Researcher: The surface this nanobody covers is largely helical, with leucines and a methionine among charged and polar side chains. It belongs to a fungal N-terminal domain-containing protein from Aspergillaceae.

Target: MEERNQNIVDYNESLRKISNSLENALKTFGPSSRQYQTIIEMLKDCLQDLENESQQQSTAQVIDADTLSIAMGFLEIGK

Starting nanobody: QVQLVESGGGLVQAGGSLRLSCAASGRTLLINVMGWFRQAPGKERESVAAIGRLSGRTHYADSVKGRFTISRDNSKNTVYLQMNSLKPEDTAVYYCAAGLFTISDYESDYKYWGQGTQVTVSS

Predicted complex (target, then binder):
Amino acid sequence: MEERNQNIVDYNESLRKISNSLENALKTFGPSSRQYQTIIEMLKDCLQDLENESQQQSTAQVIDADTLSIAMGFLEIGK
Amino acid sequence: QVQLVESGGGLVQAGGSLRLSCAASGRTLLINVMGWFRQAPGKERESVAAIGRLSGRTHYADSVKGRFTISRDNSKNTVYLQMNSLKPEDTAVYYCAAGLFTISDYESDYKYWGQGTQVTVSS
Repeated sequence: MEERNQNIVDYNESLRKISNSLENALKTFGPSSRQYQTIIEMLKDCLQDLENESQQQSTAQVIDADTLSIAMGFLEIGK
Repeated sequence: QVQLVESGGGLVQAGGSLRLSCAASGRTLLINVMGWFRQAPGKERESVAAIGRLSGRTHYADSVKGRFTISRDNSKNTVYLQMNSLKPEDTAVYYCAAGLFTISDYESDYKYWGQGTQVTVSS
């Protein structure tokens, strides 16, 4: 029986979804667009939350390194 | 849970060279940028150089371009600052910093900080 809070974040899935949204926004609106930059802020928030939970050891999730690397790669686009 | 340890500081004559090292340990998977700041007595801390983990892109303050080189050994989670042609105005405490996102000149964008290493350049 699941005993965890129903607000448990699946970070692998979240990062994959954010990466897909970033790729679509990049192609449609470009890297300087508000639409792309808004999703970049979502990525940053996700990474910050993951870091905070990892430091507090409050998540048991194993983060897929390839998924993480793809998502973090968007931070360098347009630089 | 991330620790940054600097080494390599010291006293050197103007025109000389030093190499600073910063080793990152702990849960470093989310670290995406590392760099160096410095603070001279009575001055605000300023960005010196930074390097991105995934991109390998580098950035330098104008005052150190051509004299300083930042590099990274990913297998050791270590960054280096090679400082050549040192001048008395390079005298400062040098701090290693690490962040989650991208290269930045702003201290607030770096989550983890070392304790600093003194570099003193005499004439």

Modeller: All structures and binding outcomes here are computed, not measured. Numbering runs sequentially along each chain, not by an antibody scheme. Every round changes the binder, starting from the working design, the best so far.

Researcher: What comes of leucine 100 to arginine and phenylalanine 101 to tyrosine, in CDR3?

Modeller: A large predicted loss. Leu100 lay against the target's Gln48 and Glu51, and Phe101 against its Lys44, Leu47 and Leu75. Added polarity may suit this patch poorly, but the variant has no reliable pose.

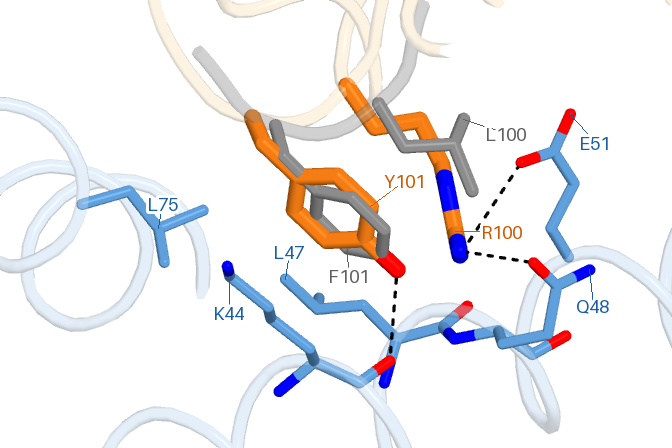
Changes to Arg100 and Tyr101 near target Leu47 and Glu51, with old side chains gray, new ones orange and target residues blue. In every panel, a dashed line is a polar contact in that particular model; the text follows the consensus of the predictions, so the two can differ.

Researcher: Arginine 27 to glutamine in CDR1, with glycine 52 to phenylalanine in CDR2?

Modeller: Predicted binding is much stronger. Gln27 keeps the hydrogen bond to the target's Ser54 backbone and adds another to that residue, while losing contact with its Gln57. Phe52 rests on target Glu76, perhaps filling space glycine left empty, and binder Lys111 gains a salt bridge to target Glu51. Either change could be responsible; both enter the working design.

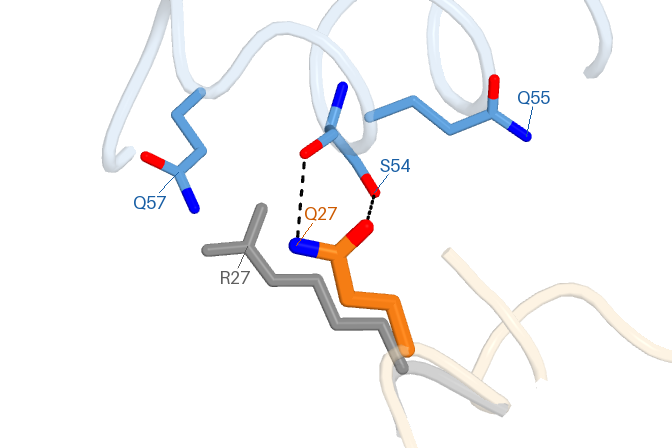
The change to Gln27 beside target Ser54 and Gln57.

Researcher: Leucine 100 to methionine, with phenylalanine 101 to leucine?

Modeller: The pair is predicted to impair binding greatly. Met100 adds contacts with target Leu47 and Gln48, and Leu101 with target Leu75. Those contacts don't explain the loss, though the flat aromatic ring may matter.

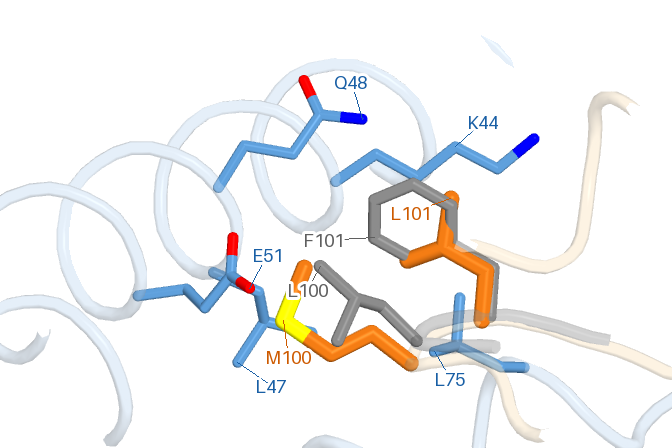
Changes to Met100 and Leu101 near target Leu47, Gln48 and Leu75.

Researcher: Phenylalanine 52 to histidine and leucine 54 to serine?

Modeller: Predicted binding is far weaker. His52 adds a hydrogen bond to target Glu76, but Ser54 gives up leucine's packing on target Ser69, and binder Lys111 loses its salt bridge. One new polar bond seems poor compensation.

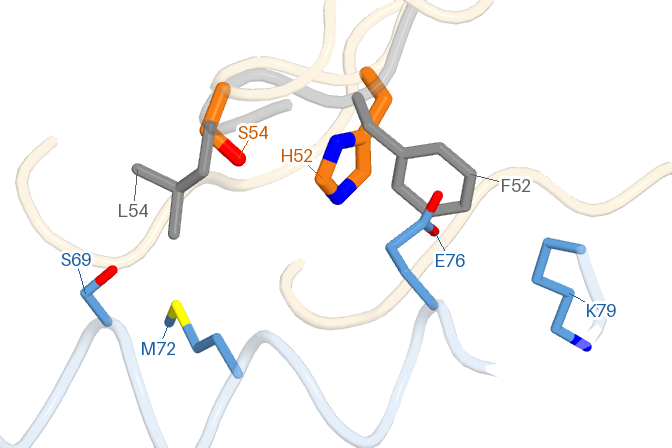
Changes to His52 and Ser54 near target Ser69 and Glu76.

Researcher: Leucine 30 to methionine, with phenylalanine 101 to tyrosine?

Modeller: That gives a predicted loss. Met30 keeps leucine's contacts with target Leu50, Glu51 and Leu68 and adds Leu47, while Tyr101 hydrogen-bonds to the target's Lys44 backbone. Binder Gln27 loses a bond to target Ser54, but the cause is unclear.

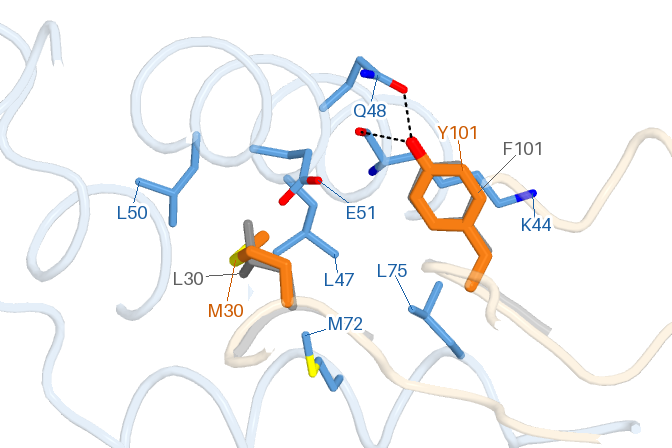
Changes to Met30 and Tyr101 near target Lys44, Leu47 and Leu50.

Researcher: Serine 55 to tyrosine and lysine 111 to asparagine?

Modeller: Predicted binding weakens. Like serine, Tyr55 bonds to target Glu76, though through backbone. Short, neutral Asn111 lets go of target Glu51, and binder Arg57 loses its salt bridge to Glu76. Losing two charge pairs plausibly accounts for it.

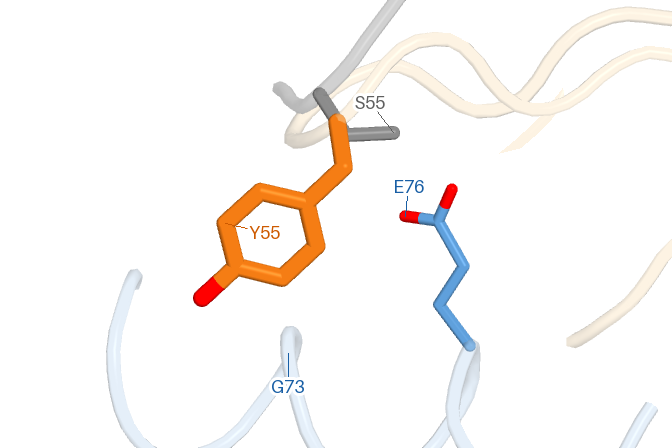
The change to Tyr55 beside target Gly73 and Glu76.

Researcher: Asparagine 32 to phenylalanine, with lysine 111 to methionine?

Modeller: A large predicted loss, with no dependable placement. Asn32 sat against target Met72, where a ring might crowd, and methionine cannot reproduce lysine's salt bridge to target Glu51.

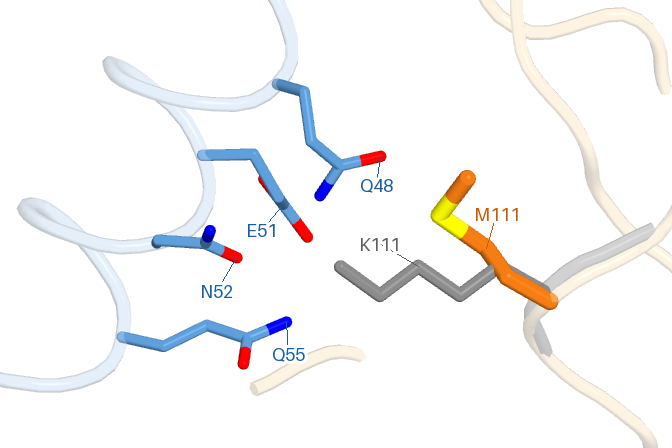
The change to Met111, laid onto the earlier design's pose, near target Glu51.

Researcher: Isoleucine 31 to lysine and leucine 100 to phenylalanine?

Modeller: Together they are predicted to impair binding severely. Ile31 only grazed target Met72, while Leu100 lay on target Glu51. New charge or bulk could be responsible, but the pose is too uncertain to tell.

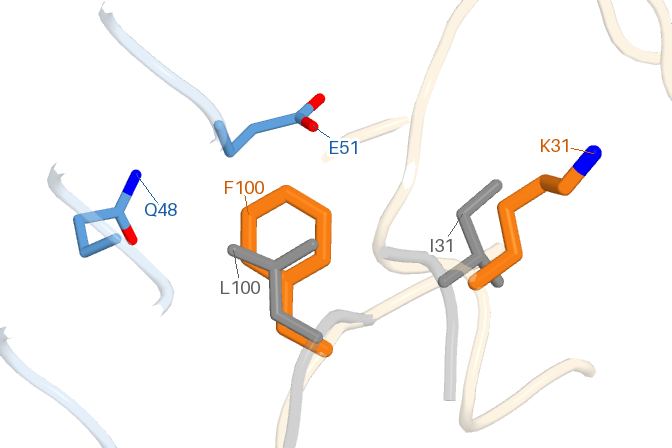
Changes to Lys31 and Phe100, with target Gln48 and Glu51.

Researcher: Glutamine 27 back to arginine, with phenylalanine 52 to arginine?

Modeller: Predicted binding is much weaker, and no convincing complex emerges. Gln27 bonded to target Ser54 and Phe52 covered target Glu76. Arginine might seem a natural partner for that glutamate, but nearby target Lys79 could repel it.

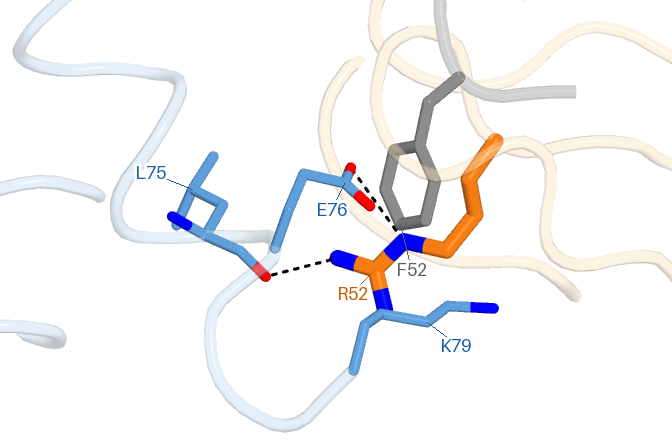
The change to Arg52 near target Glu76 and Lys79.

Researcher: Leucine 29 to alanine and leucine 100 to tyrosine?

Modeller: The predicted loss is large, with the binder's position unresolved. Alanine probably cannot reach target Leu68 as Leu29 did, and tyrosine may fit against target Glu51 less well than Leu100.

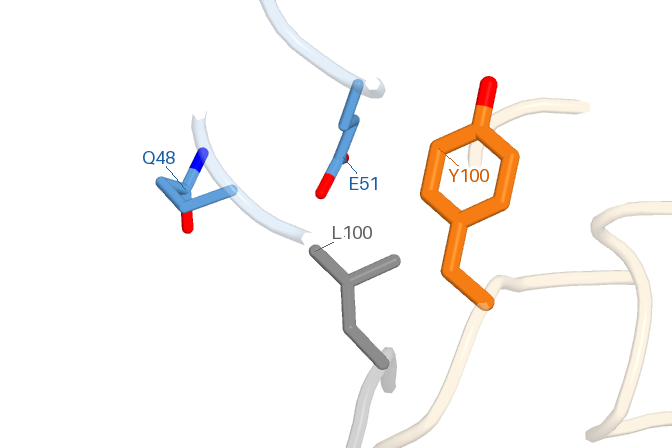
The change to Tyr100 beside target Gln48 and Glu51.

Researcher: Glutamine 27 to aspartate, with phenylalanine 101 to leucine?

Modeller: Far weaker predicted binding. The shorter, charged Asp27 loses both bonds to target Ser54. Leu101 still meets target Lys44 and Leu47 and adds Leu75, but perhaps fills the site less well than a ring.

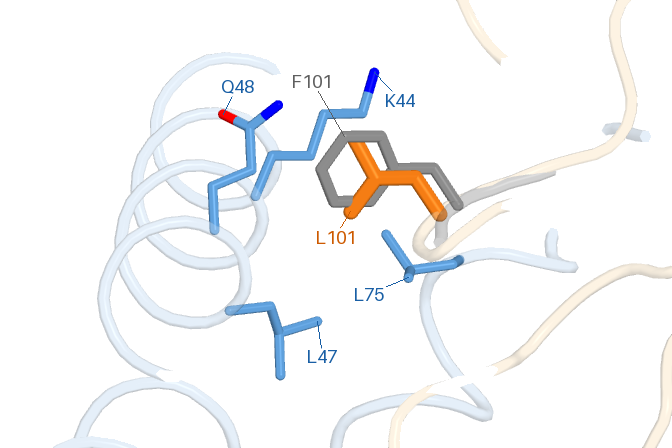
The change to Leu101 among target Lys44, Leu47 and Leu75.

Researcher: Leucine 29 to arginine and phenylalanine 52 to glycine?

Modeller: These are predicted to impair binding heavily. Arg29 keeps contact with target Leu68 and adds Ile63, though it brings charge to a greasy spot. Gly52 leaves target Glu76, and binder Arg57 loses its salt bridge there, suggesting the ring supports that arrangement.

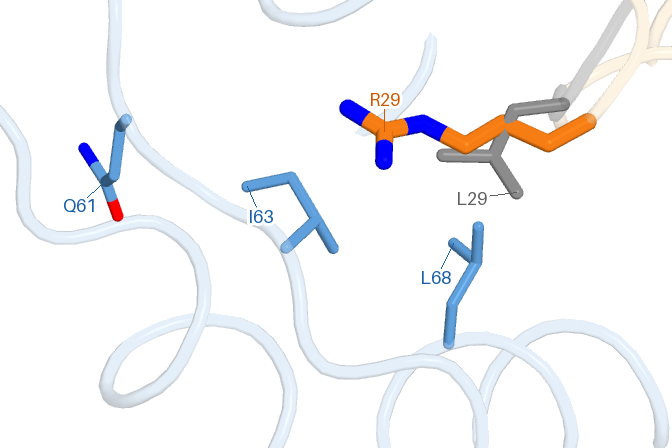
The change to Arg29 near target Ile63 and Leu68.

Researcher: Leucine 30 to glutamine, with serine 55 to tyrosine?

Modeller: A large predicted loss, without a trustworthy pose. Leu30 lay against target Leu50 and Leu68, which probably suit an amide poorly. Tyrosine also removes the small hydroxyl side chain beside target Glu76.

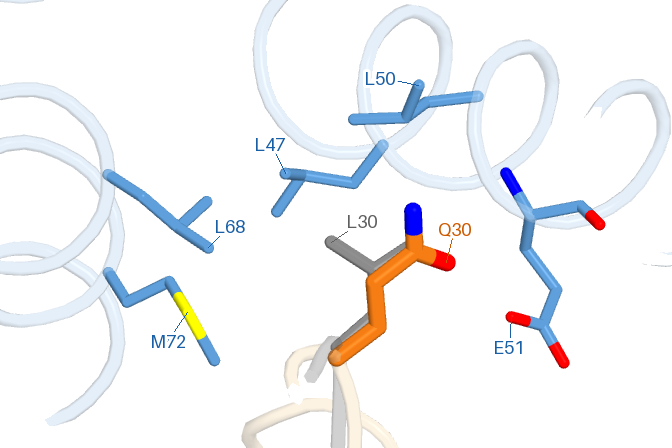
The change to Gln30, laid onto the earlier design's pose, near target Leu50 and Leu68.

Researcher: Leucine 30 to methionine and threonine 102 to aspartate?

Modeller: Predicted binding is weaker. Met30 again adds target Leu47. Where threonine simply touched target Lys79, Asp102 forms salt bridges to it and Lys44. The contacts look favorable and leave the loss unexplained.

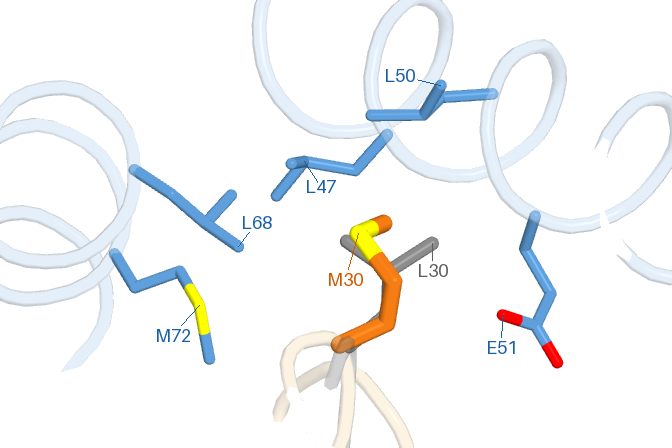
The change to Met30 among target Leu47, Leu50 and Leu68.

Researcher: Leucine 54 to lysine, with serine 55 to glycine?

Modeller: Predicted binding becomes much weaker. Lys54 still touches target Ser69 and Gly55 bonds through backbone to target Glu76, but binder Arg57 loses its salt bridge. A charge replacing nonpolar packing, or a looser loop, may contribute.

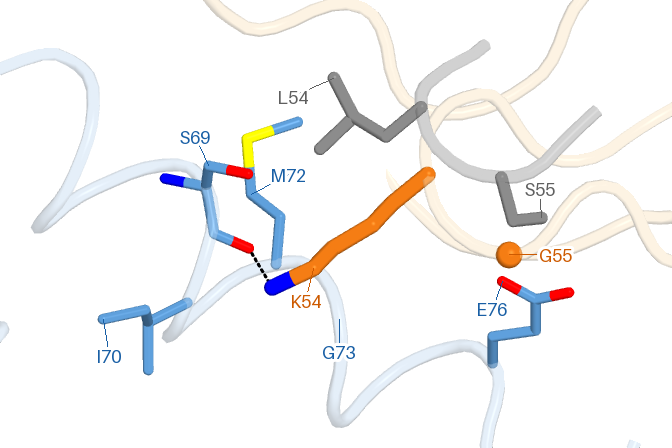
Changes to Lys54 and Gly55 near target Ser69, Met72 and Glu76.

Researcher: Phenylalanine 52 to arginine and phenylalanine 101 to leucine?

Modeller: A large predicted loss, and the docking is uncertain. The rings that covered target Glu76 and target Lys44 and Leu47 are both gone, so their effects can't be separated.

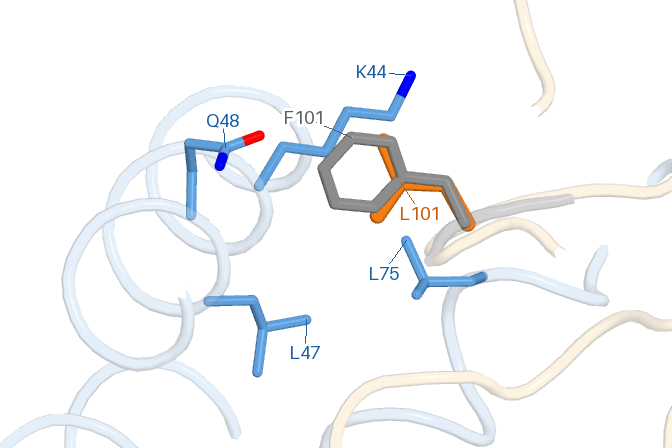
The change to Leu101, laid onto the earlier design's pose, near target Lys44 and Leu47.

Researcher: Leucine 30 to asparagine, with phenylalanine 101 to leucine?

Modeller: This is predicted to impair binding greatly, leaving no settled pose. It puts a short polar group where leucine met target Leu50 and Leu68 and removes the ring from target Leu47, probably eroding the hydrophobic contact.

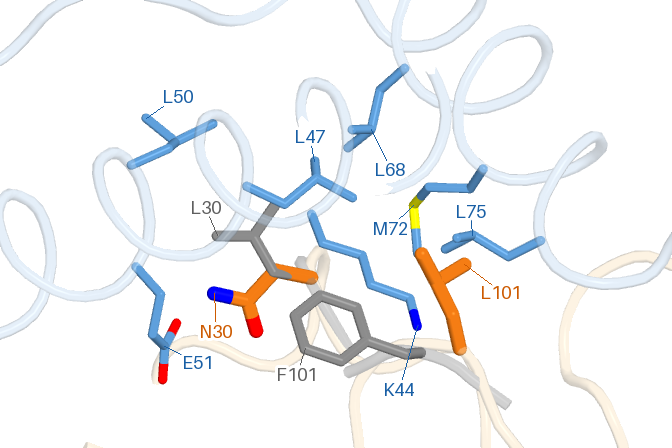
Changes to Asn30 and Leu101, laid onto the earlier design's pose, near target Leu47, Leu50 and Leu68.

Researcher: Arginine 53 to leucine and threonine 102 to glutamate?

Modeller: A predicted gain, and both join the working design. Neither residue at 53 makes steady contact. Glu102 keeps threonine's packing on target Lys79 and forms salt bridges to it and Lys44. Aspartate made those bridges in a predicted loss, so they alone can't take the credit. Glutamate's reach, keeping Leu30 or removing arginine's charge may matter.

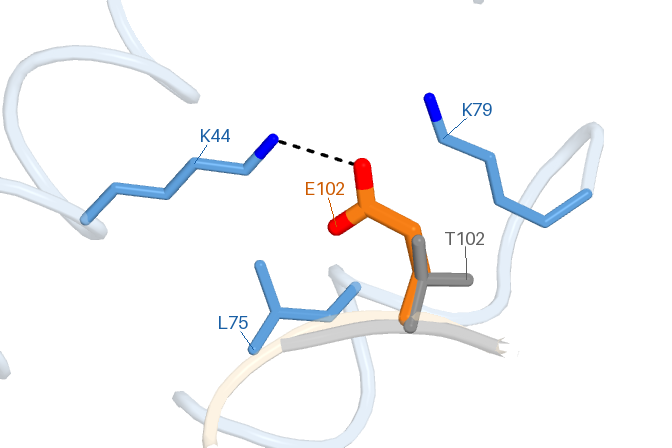
The change to Glu102 near target Lys44 and Lys79.

Researcher: Arginine 57 to histidine, with phenylalanine 101 to tryptophan?

Modeller: Predicted binding is far weaker. His57 hydrogen-bonds to target Glu76 but loses arginine's salt bridge and its bonds to the target backbone at Glu76 and Lys79. Trp101 trades target Leu75 for Gln48, perhaps because the larger ring sits differently.

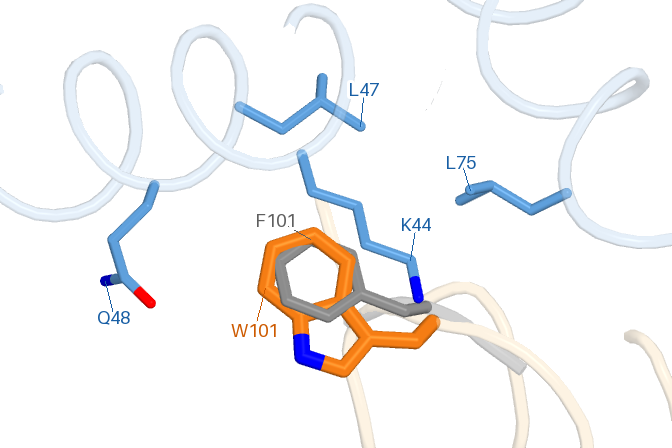
The change to Trp101 near target Gln48 and Leu75.

Researcher: Which design is best overall?

Modeller: The one carrying Gln27, Phe52, Leu53 and Glu102. Its predicted binding is much stronger than at the start, and its interface is modelled with confidence.

Final nanobody: QVQLVESGGGLVQAGGSLRLSCAASGQTLLINVMGWFRQAPGKERESVAAIFLLSGRTHYADSVKGRFTISRDNSKNTVYLQMNSLKPEDTAVYYCAAGLFEISDYESDYKYWGQGTQVTVSS

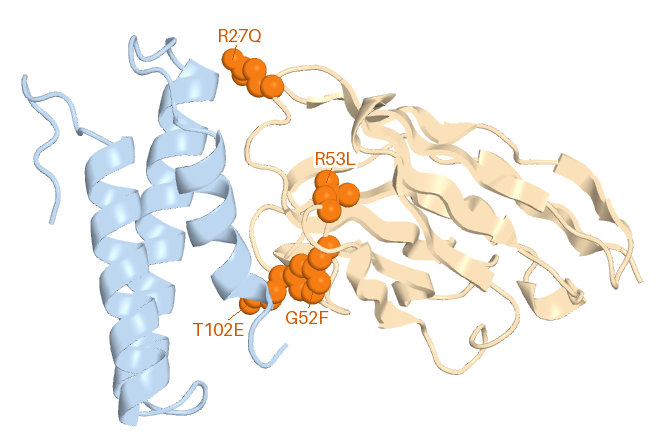
The final complex, target pale blue and binder pale orange, with side chains that differ from the start as orange spheres.

Researcher: So what does this target want from a binder?

Modeller: The predictions favor nonpolar packing with complementary charges around it. The binder's Leu29 and Leu30 cover target Leu68, with Leu30 also on Leu50. Binder Phe101 covers target Lys44, Leu47 and Leu75, Leu54 meets target Ser69 and Met72, and Leu100 and Phe52 lie on target Glu51 and Glu76 respectively.

For polar contacts, they favor Lys111 and Tyr112 facing target Glu51, Ser55 and Arg57 facing target Glu76, and Glu102 between target Lys44 and Lys79. Gln27 and Leu53 arrived with predicted gains, but neither holds a steady contact in the final model.

Changes came in pairs, so individual preferences remain inferences. The predictions argue against making the packing leucines polar, enlarging Leu100, replacing Phe52 or Phe101, or giving up the salt bridges. Extra contacts often accompanied weaker predicted binding, so they are not sufficient reason to keep a change.